# Substitutions in an antibody Fv against a Bacillota HIT family protein

The target is a HIT family protein from Bacillota, possibly a single domain of it: PYFVKELETGYVVIGDYQYFKGYTLFLAKEHVTELHHMENPVKFRFLEEMSLVQEAVAKAFEAEKMNIELLGNGDAHAHWHLFPR

The starting Fv, numbered sequentially along each chain, is: VH: EVQLVESGGGLVQPDGSLRLSCAVSGYTFAYMSSDNWIRQTPGKGLEWVASVGSGGGTAYNPSVKGRITISRDGSKNTFYLQMNSLRAEDTAVYYCAKWGVSVPSLLKEVWGQGTLVTVSS VL: DIQLTQSPSSLSASVGDRVTITCRASKSLFGVLNDLLNWYQQKPGRAPKLLIYAADTLYSGVPSRFSGSGSGTDFTLTISSLQPEDFATYYCQQGVSDSLTFGQGTKVEIK

Computed backbone of the complex, before any changes:
Amino acid sequence: PYFVKELETGYVVIGDYQYFKGYTLFLAKEHVTELHHMENPVKFRFLEEMSLVQEAVAKAFEAEKMNIELLGNGDAHAHWHLFPR
Amino acid sequence: EVQLVESGGGLVQPDGSLRLSCAVSGYTFAYMSSDNWIRQTPGKGLEWVASVGSGGGTAYNPSVKGRITISRDGSKNTFYLQMNSLRAEDTAVYYCAKWGVSVPSLLKEVWGQGTLVTVSS
Amino acid sequence: DIQLTQSPSSLSASVGDRVTITCRASKSLFGVLNDLLNWYQQKPGRAPKLLIYAADTLYSGVPSRFSGSGSGTDFTLTISSLQPEDFATYYCQQGVSDSLTFGQGTKVEIK
């Protein structure tokens, strides 16, 4: 497995055969490279949706710890990495 | 346009070995993808065999675990299914399939045309 | 370990008919935010083609006469007005467990 879910500000992608079981990406719909490039209403909604996604991932995979990263080293497009531990 | 072409199928004796290849051409996916083998028989329908994700994690159908290995050679844009200790029930058409995610195109899934593996005495 | 049972195993229908195929799972297919149930179409001698993913989301390029619905353990594929190119076998597929499984298939034939 994989699955894709569209939310208001981004796309949730889960690929169980990547690094960790439950490894999730939350990919911004807006074509920006940094959070501070987003206008505040979109930026705050994006952060809110990321928070909801990480909570859903934590529950689904019974995580005791969520590691959450906003990385741009390989691809500059704004996206969150969510690792249930 | 992404295309997948299987090769390496054919007739093999019981307890024999065979390596299937899936050559991938065209544009590849940006964020997350998996490479997959699915087989099909008239009696059992579609049966997932193995998967490997872009991060290297693998998964196998329990019915083939220990006898079958999926692998990938990124330098050749090719992934493989190594099948050992083959049995009559492994006779099937084997498909390779790839799915991936990019923005804004979302999910894309591509299948090969299949290659027949026949295990007979 | 998740078994998928499709109903019916086959059906005969005419062009223009509304066709409904069901898929029942032995366990809930709810993943993180939605149900991880896909629908595929396959014609003889051809590879399966994805129609619906995440229970209700239409794959790119698939005609809008196809739709998916359901949740939990009970799912439905609907073809609102059957076309000549829709005579094929349809499979559901789950992505929740570590072992992907397919339903046994539903053959849709011309009446």

All structures and outcomes here come from computational prediction, not measurement, and real binding may differ.

## Trial 1: VL G31L/N34D

With VL G31L/N34D, the Fv is more likely to bind, by the model. In CDR-L1, G31 only grazes target A60, whereas leucine reaches target F61. D34 turns a faint contact into packing against target F3 and K5 and a salt bridge with K5, which VL L33 no longer touches. Either substitution could explain the gain, and both enter the parent sequence.

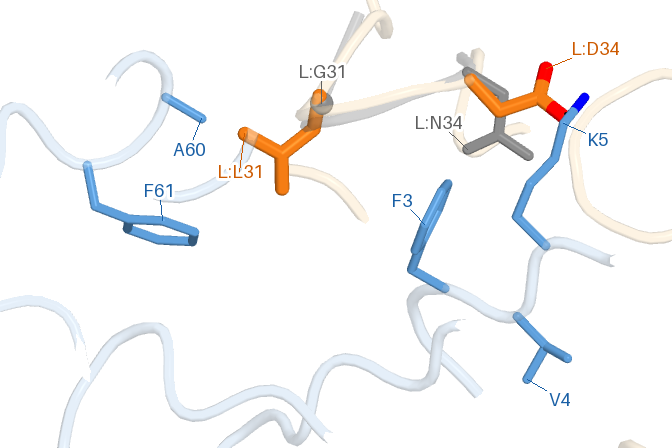
VL G31L/N34D near target F3, K5, A60 and F61, with old side chains gray, new ones orange and target residues blue. In every panel, a dashed line is a polar contact in that particular model; a bond that most other predictions lack is treated as absent in the text.

## Trial 2: VH G53S

VH G53S leaves predicted binding about level. This CDR-H2 glycine brushes target D16, Y17 and Q18, and serine brushes only D16. As the pose shifts, the VH S33 backbone gains a hydrogen bond to target Y2, but VL L33 and D34 leave target F3. The parent sequence stays.

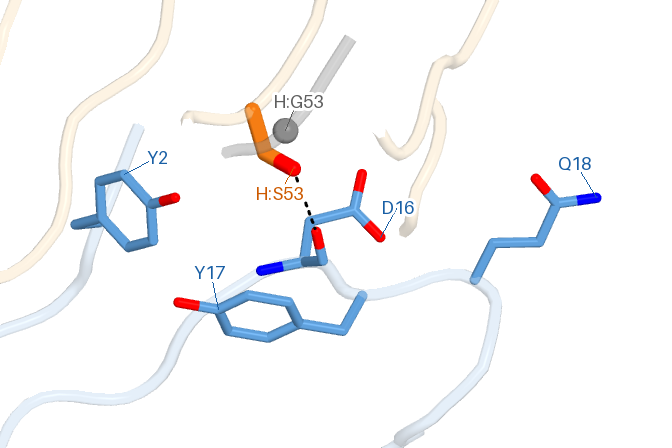
VH G53S beside target D16, Y17 and Q18.

## Trial 3: VL L33P/L36I

VL L33P/L36I is a far poorer predicted binder and is discarded. In the parent sequence, both CDR-L1 leucines lie against target F3, and L33 also meets target A56. The variant cannot be placed reliably, so its contacts are unknown. Proline's restricted backbone or isoleucine's branching near the backbone may distort the loop.

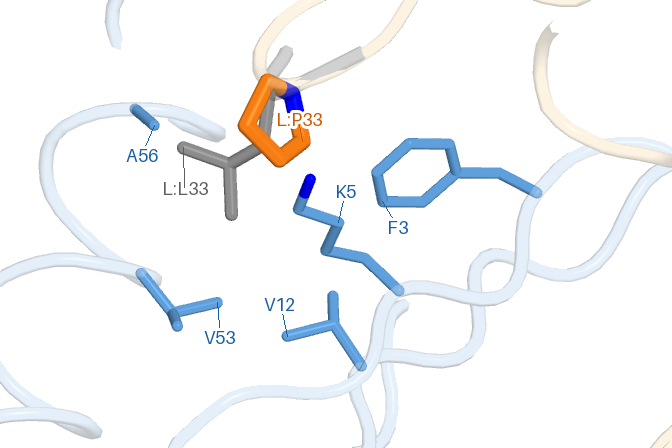
VL L33P overlaid on the parent's pose, near target F3, V53 and A56.

## Trial 4: VH S51R/L106K

The model sees little difference with VH S51R/L106K. CDR-H2 position 51 trades contact with target Y17 for target D16, without forming a salt bridge. In CDR-H3, lysine gives up leucine's contact with target Y11. Neither positive charge finds a clear use, and neither is kept.

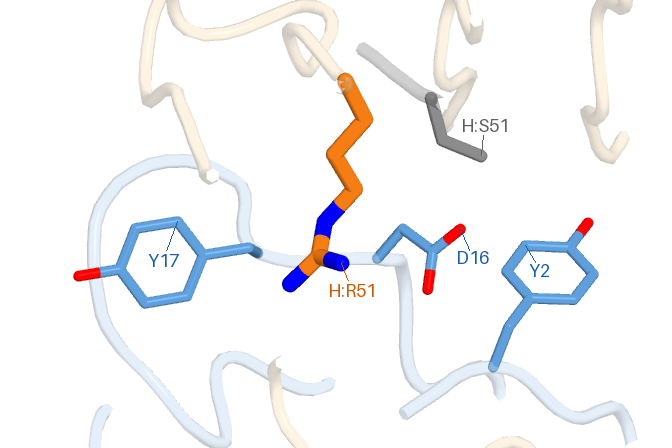
VH S51R with target Y2, D16 and Y17.

## Trial 5: VL N38G

VL N38G is computed to be neutral and is not adopted. Neither residue at this CDR-L1 position touches the target consistently, which probably explains the tolerance. The VH S33 backbone bond to target Y2 reappears without evident benefit.

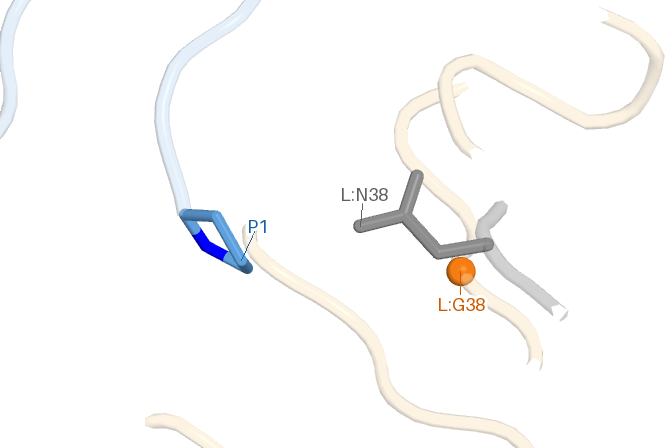
VL N38G and target P1.

## Trial 6: VH S34M

VH S34M is about as likely to bind as the parent sequence, by the model. In CDR-H1, serine skims target Y17, while the longer, flexible methionine rests against target Y2. The added contact brings no clear gain, so serine remains.

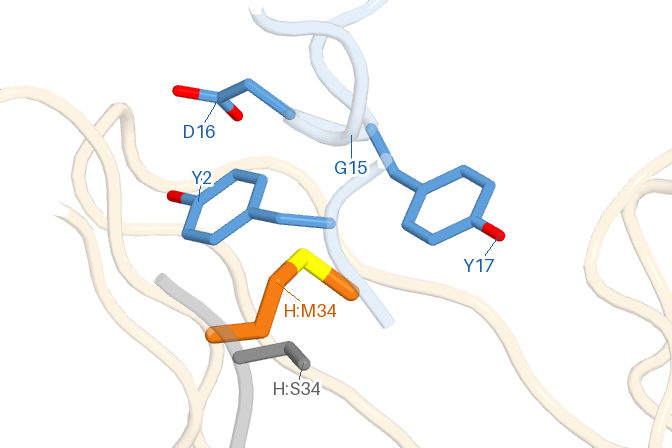
VH S34M among target Y2, D16 and Y17.

## Trial 7: VH Y31L/W99F

VH Y31L/W99F makes no clear difference to the prediction. Y31 in CDR-H1 contacts target L25, L27, D75 and H79 and hydrogen-bonds to D75. Leucine keeps only the packing with L27 and D75. In CDR-H3, phenylalanine retains tryptophan's contact with target P1 and adds Y2. Gains and losses may cancel, and the parent sequence stands.

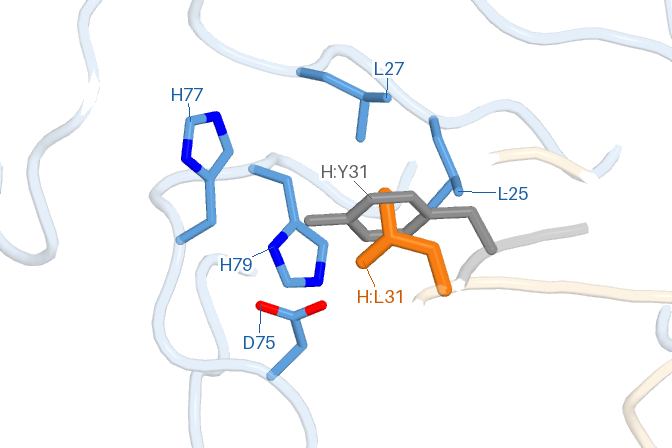
VH Y31L facing target L25, L27, D75 and H79.

## Trial 8: VH Y31V/G55E

Predicted binding also holds steady with VH Y31V/G55E. The short valine retains only target L27. In CDR-H2, glutamate loses glycine's backbone hydrogen bond to target Q18 and lies against target F20. The pose moves, and new contacts, including VH W48 with target Q18, may compensate. Both substitutions are dropped.

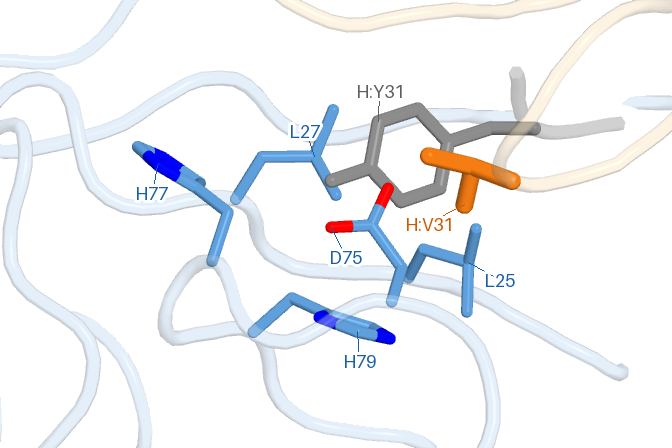
VH Y31V with target L25, L27, D75 and H79.

## Trial 9: VH G53A/VL G95N

Combining VH G53A/VL G95N gives a comparable predicted binder. Alanine, like glycine, hardly engages the target, just grazing Y17. In CDR-L3, asparagine goes beyond glycine's faint touch on target Y2, contacting P1 and Y2 and hydrogen-bonding to the Y2 backbone. The contacts do not explain why this fails to help. The parent sequence is retained.

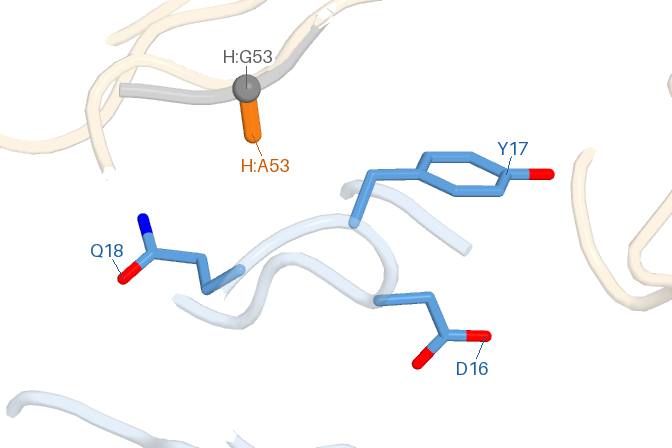
VH G53A next to target D16, Y17 and Q18.

## Trial 10: VL D34M

VL D34M is computed to be favorable and becomes the parent sequence. Methionine gives up the salt bridge to target K5 but still contacts F3 and K5, and extends to target V4, V12 and I14. Covering these nonpolar strand residues seems to be worth more than the charge pair. The pose also adjusts, bringing VL L31 against target A60 and VL L33 against target V53.

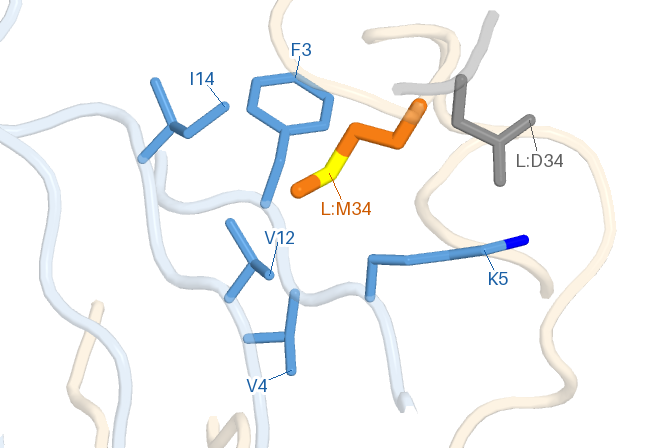
VL D34M with target F3, V4, K5, V12 and I14.

## Trial 11: VH Y31L/VL L33F

VH Y31L/VL L33F changes the prediction little. Leucine at VH 31 keeps target L27 and H79 but loses D75 and its hydrogen bond. Phenylalanine at VL 33 keeps target V53 and A56 and adds L52, suggesting room for a larger hydrophobic group along this helix. Neither is carried forward.

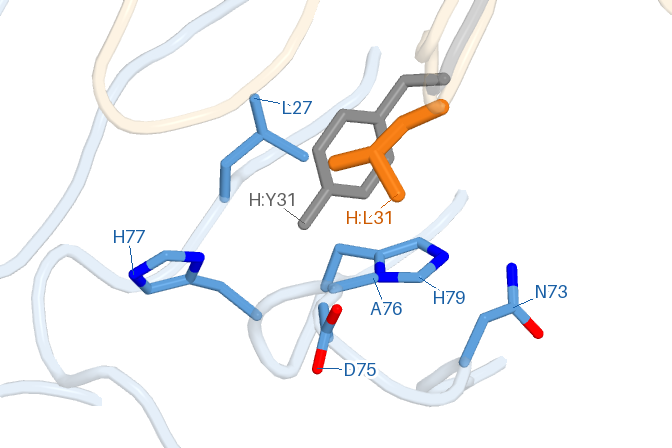
VH Y31L near target L27, D75 and H79.

## Trial 12: VH S34F/VL L100W

VH S34F/VL L100W is less likely to bind, by the model, and is set aside. In the current pose, VH S34 makes a backbone hydrogen bond to target Y2. Phenylalanine replaces it with packing against target Y2 and Q18, while VH W99 and L107 lose Y2. Tryptophan in CDR-L3 meets target P1, as leucine does. Either ring could be crowding the target's N-terminal end.

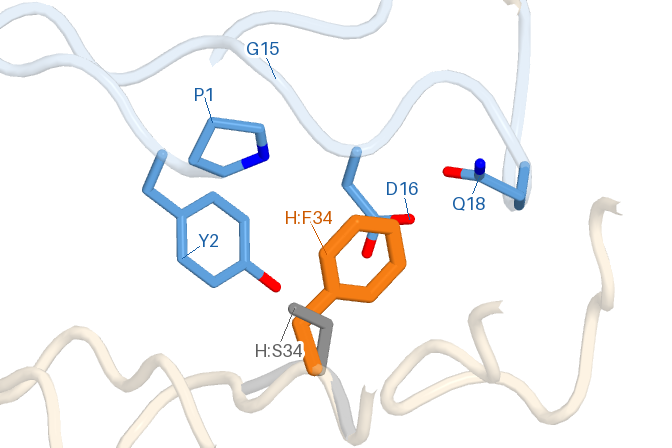
VH S34F with target P1, Y2 and Q18.

## Trial 13: VH S54K/VL L31F

The pair VH S54K/VL L31F is computed to be roughly neutral. In CDR-H2, lysine loses serine's slight touch on target D16 and finds no lasting partner. Phenylalanine covers target A60 and F61 just as leucine does, so its extra size appears to add little. The parent sequence is unchanged.

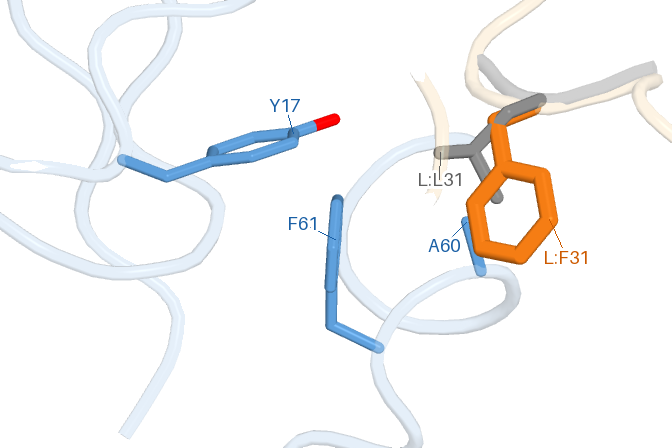
VL L31F beside target A60 and F61.

## Trial 14: VH S34F

Alone, VH S34F is computed to be unfavorable, so it needs no help from VL L100W to lower the prediction. The ring contacts target Y2 and D16, and the backbone hydrogen bond to Y2 again disappears. Since methionine is tolerated in an earlier parent sequence, the problem may be rigid bulk displacing the backbone. Serine stays.

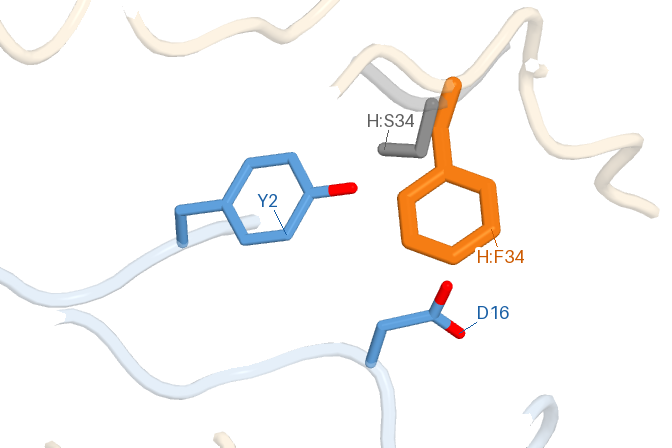
VH S34F with target Y2 and D16.

## Trial 15: VH G53N/VL Y53G

VH G53N/VL Y53G is a better predicted binder and becomes the parent sequence. Where glycine only brushes target Q18, asparagine rests against target D16 and hydrogen-bonds to it. Its amide may reach a partner that serine and alanine could not engage. In the VL framework, removing tyrosine ends a contact with target V4, and VL V32 loses target I14. The new bond is a plausible cause, but neither substitution is tested alone.

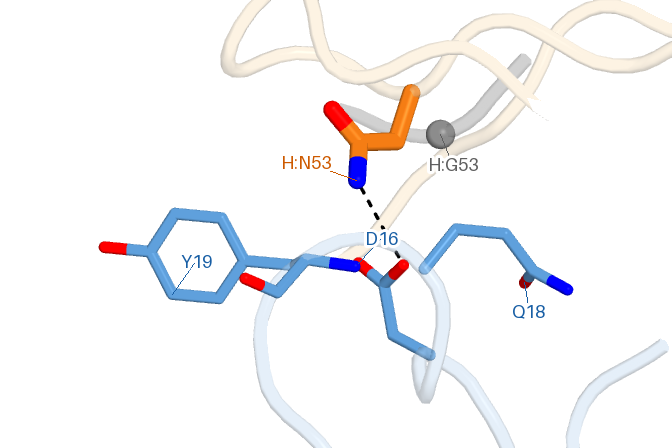
VH G53N with target D16, Q18 and Y19.

## What the predictions favor

The best design carries VH G53N and VL G31L/N34M/Y53G. It has a confidently modelled interface and is a far better predicted binder than the starting Fv.

Its sequence is: VH: EVQLVESGGGLVQPDGSLRLSCAVSGYTFAYMSSDNWIRQTPGKGLEWVASVNSGGGTAYNPSVKGRITISRDGSKNTFYLQMNSLRAEDTAVYYCAKWGVSVPSLLKEVWGQGTLVTVSS VL: DIQLTQSPSSLSASVGDRVTITCRASKSLFLVLMDLLNWYQQKPGRAPKLLIGAADTLYSGVPSRFSGSGSGTDFTLTISSLQPEDFATYYCQQGVSDSLTFGQGTKVEIK

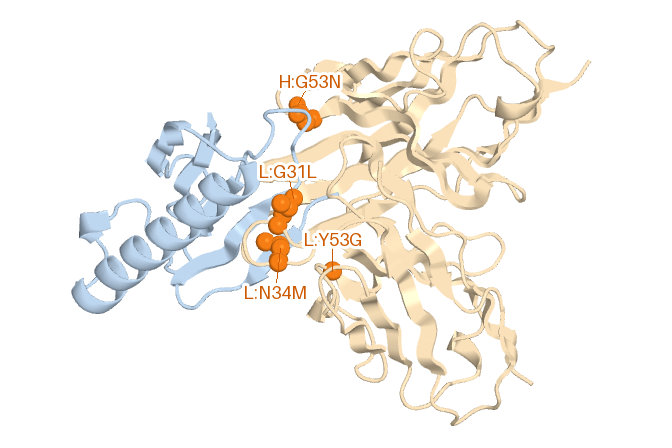
The final complex, with the target pale blue, the Fv pale orange and side chains that differ from the start as orange spheres.

The predictions favor a hydrophobic CDR-L1. VL L31, V32 and L33 cover the target's helical residues V53, A56, V57, A60 and F61, while VL M34 and L36 cover the strand surface around target F3 and I14. The clearest single lesson is at VL 34, where a long, flexible, nonpolar side chain outperforms a salt-bridging aspartate.

In VH, nonpolar M32, W99, V101 and L107 surround target Y2, and the backbones of S33 and S34 hydrogen-bond to it. VH Y31 covers target L25, L27 and H79, although smaller hydrophobic residues are tolerated there in combination with other substitutions. Polar contacts complete the interface: VH N53 bonds to target D16, and VL D98 pairs with target K21.

The predictions argue against phenylalanine at VH 34 and against VL L33P/L36I together. They show no clear reward for the added positive charges tried in VH, or for extra contacts as such.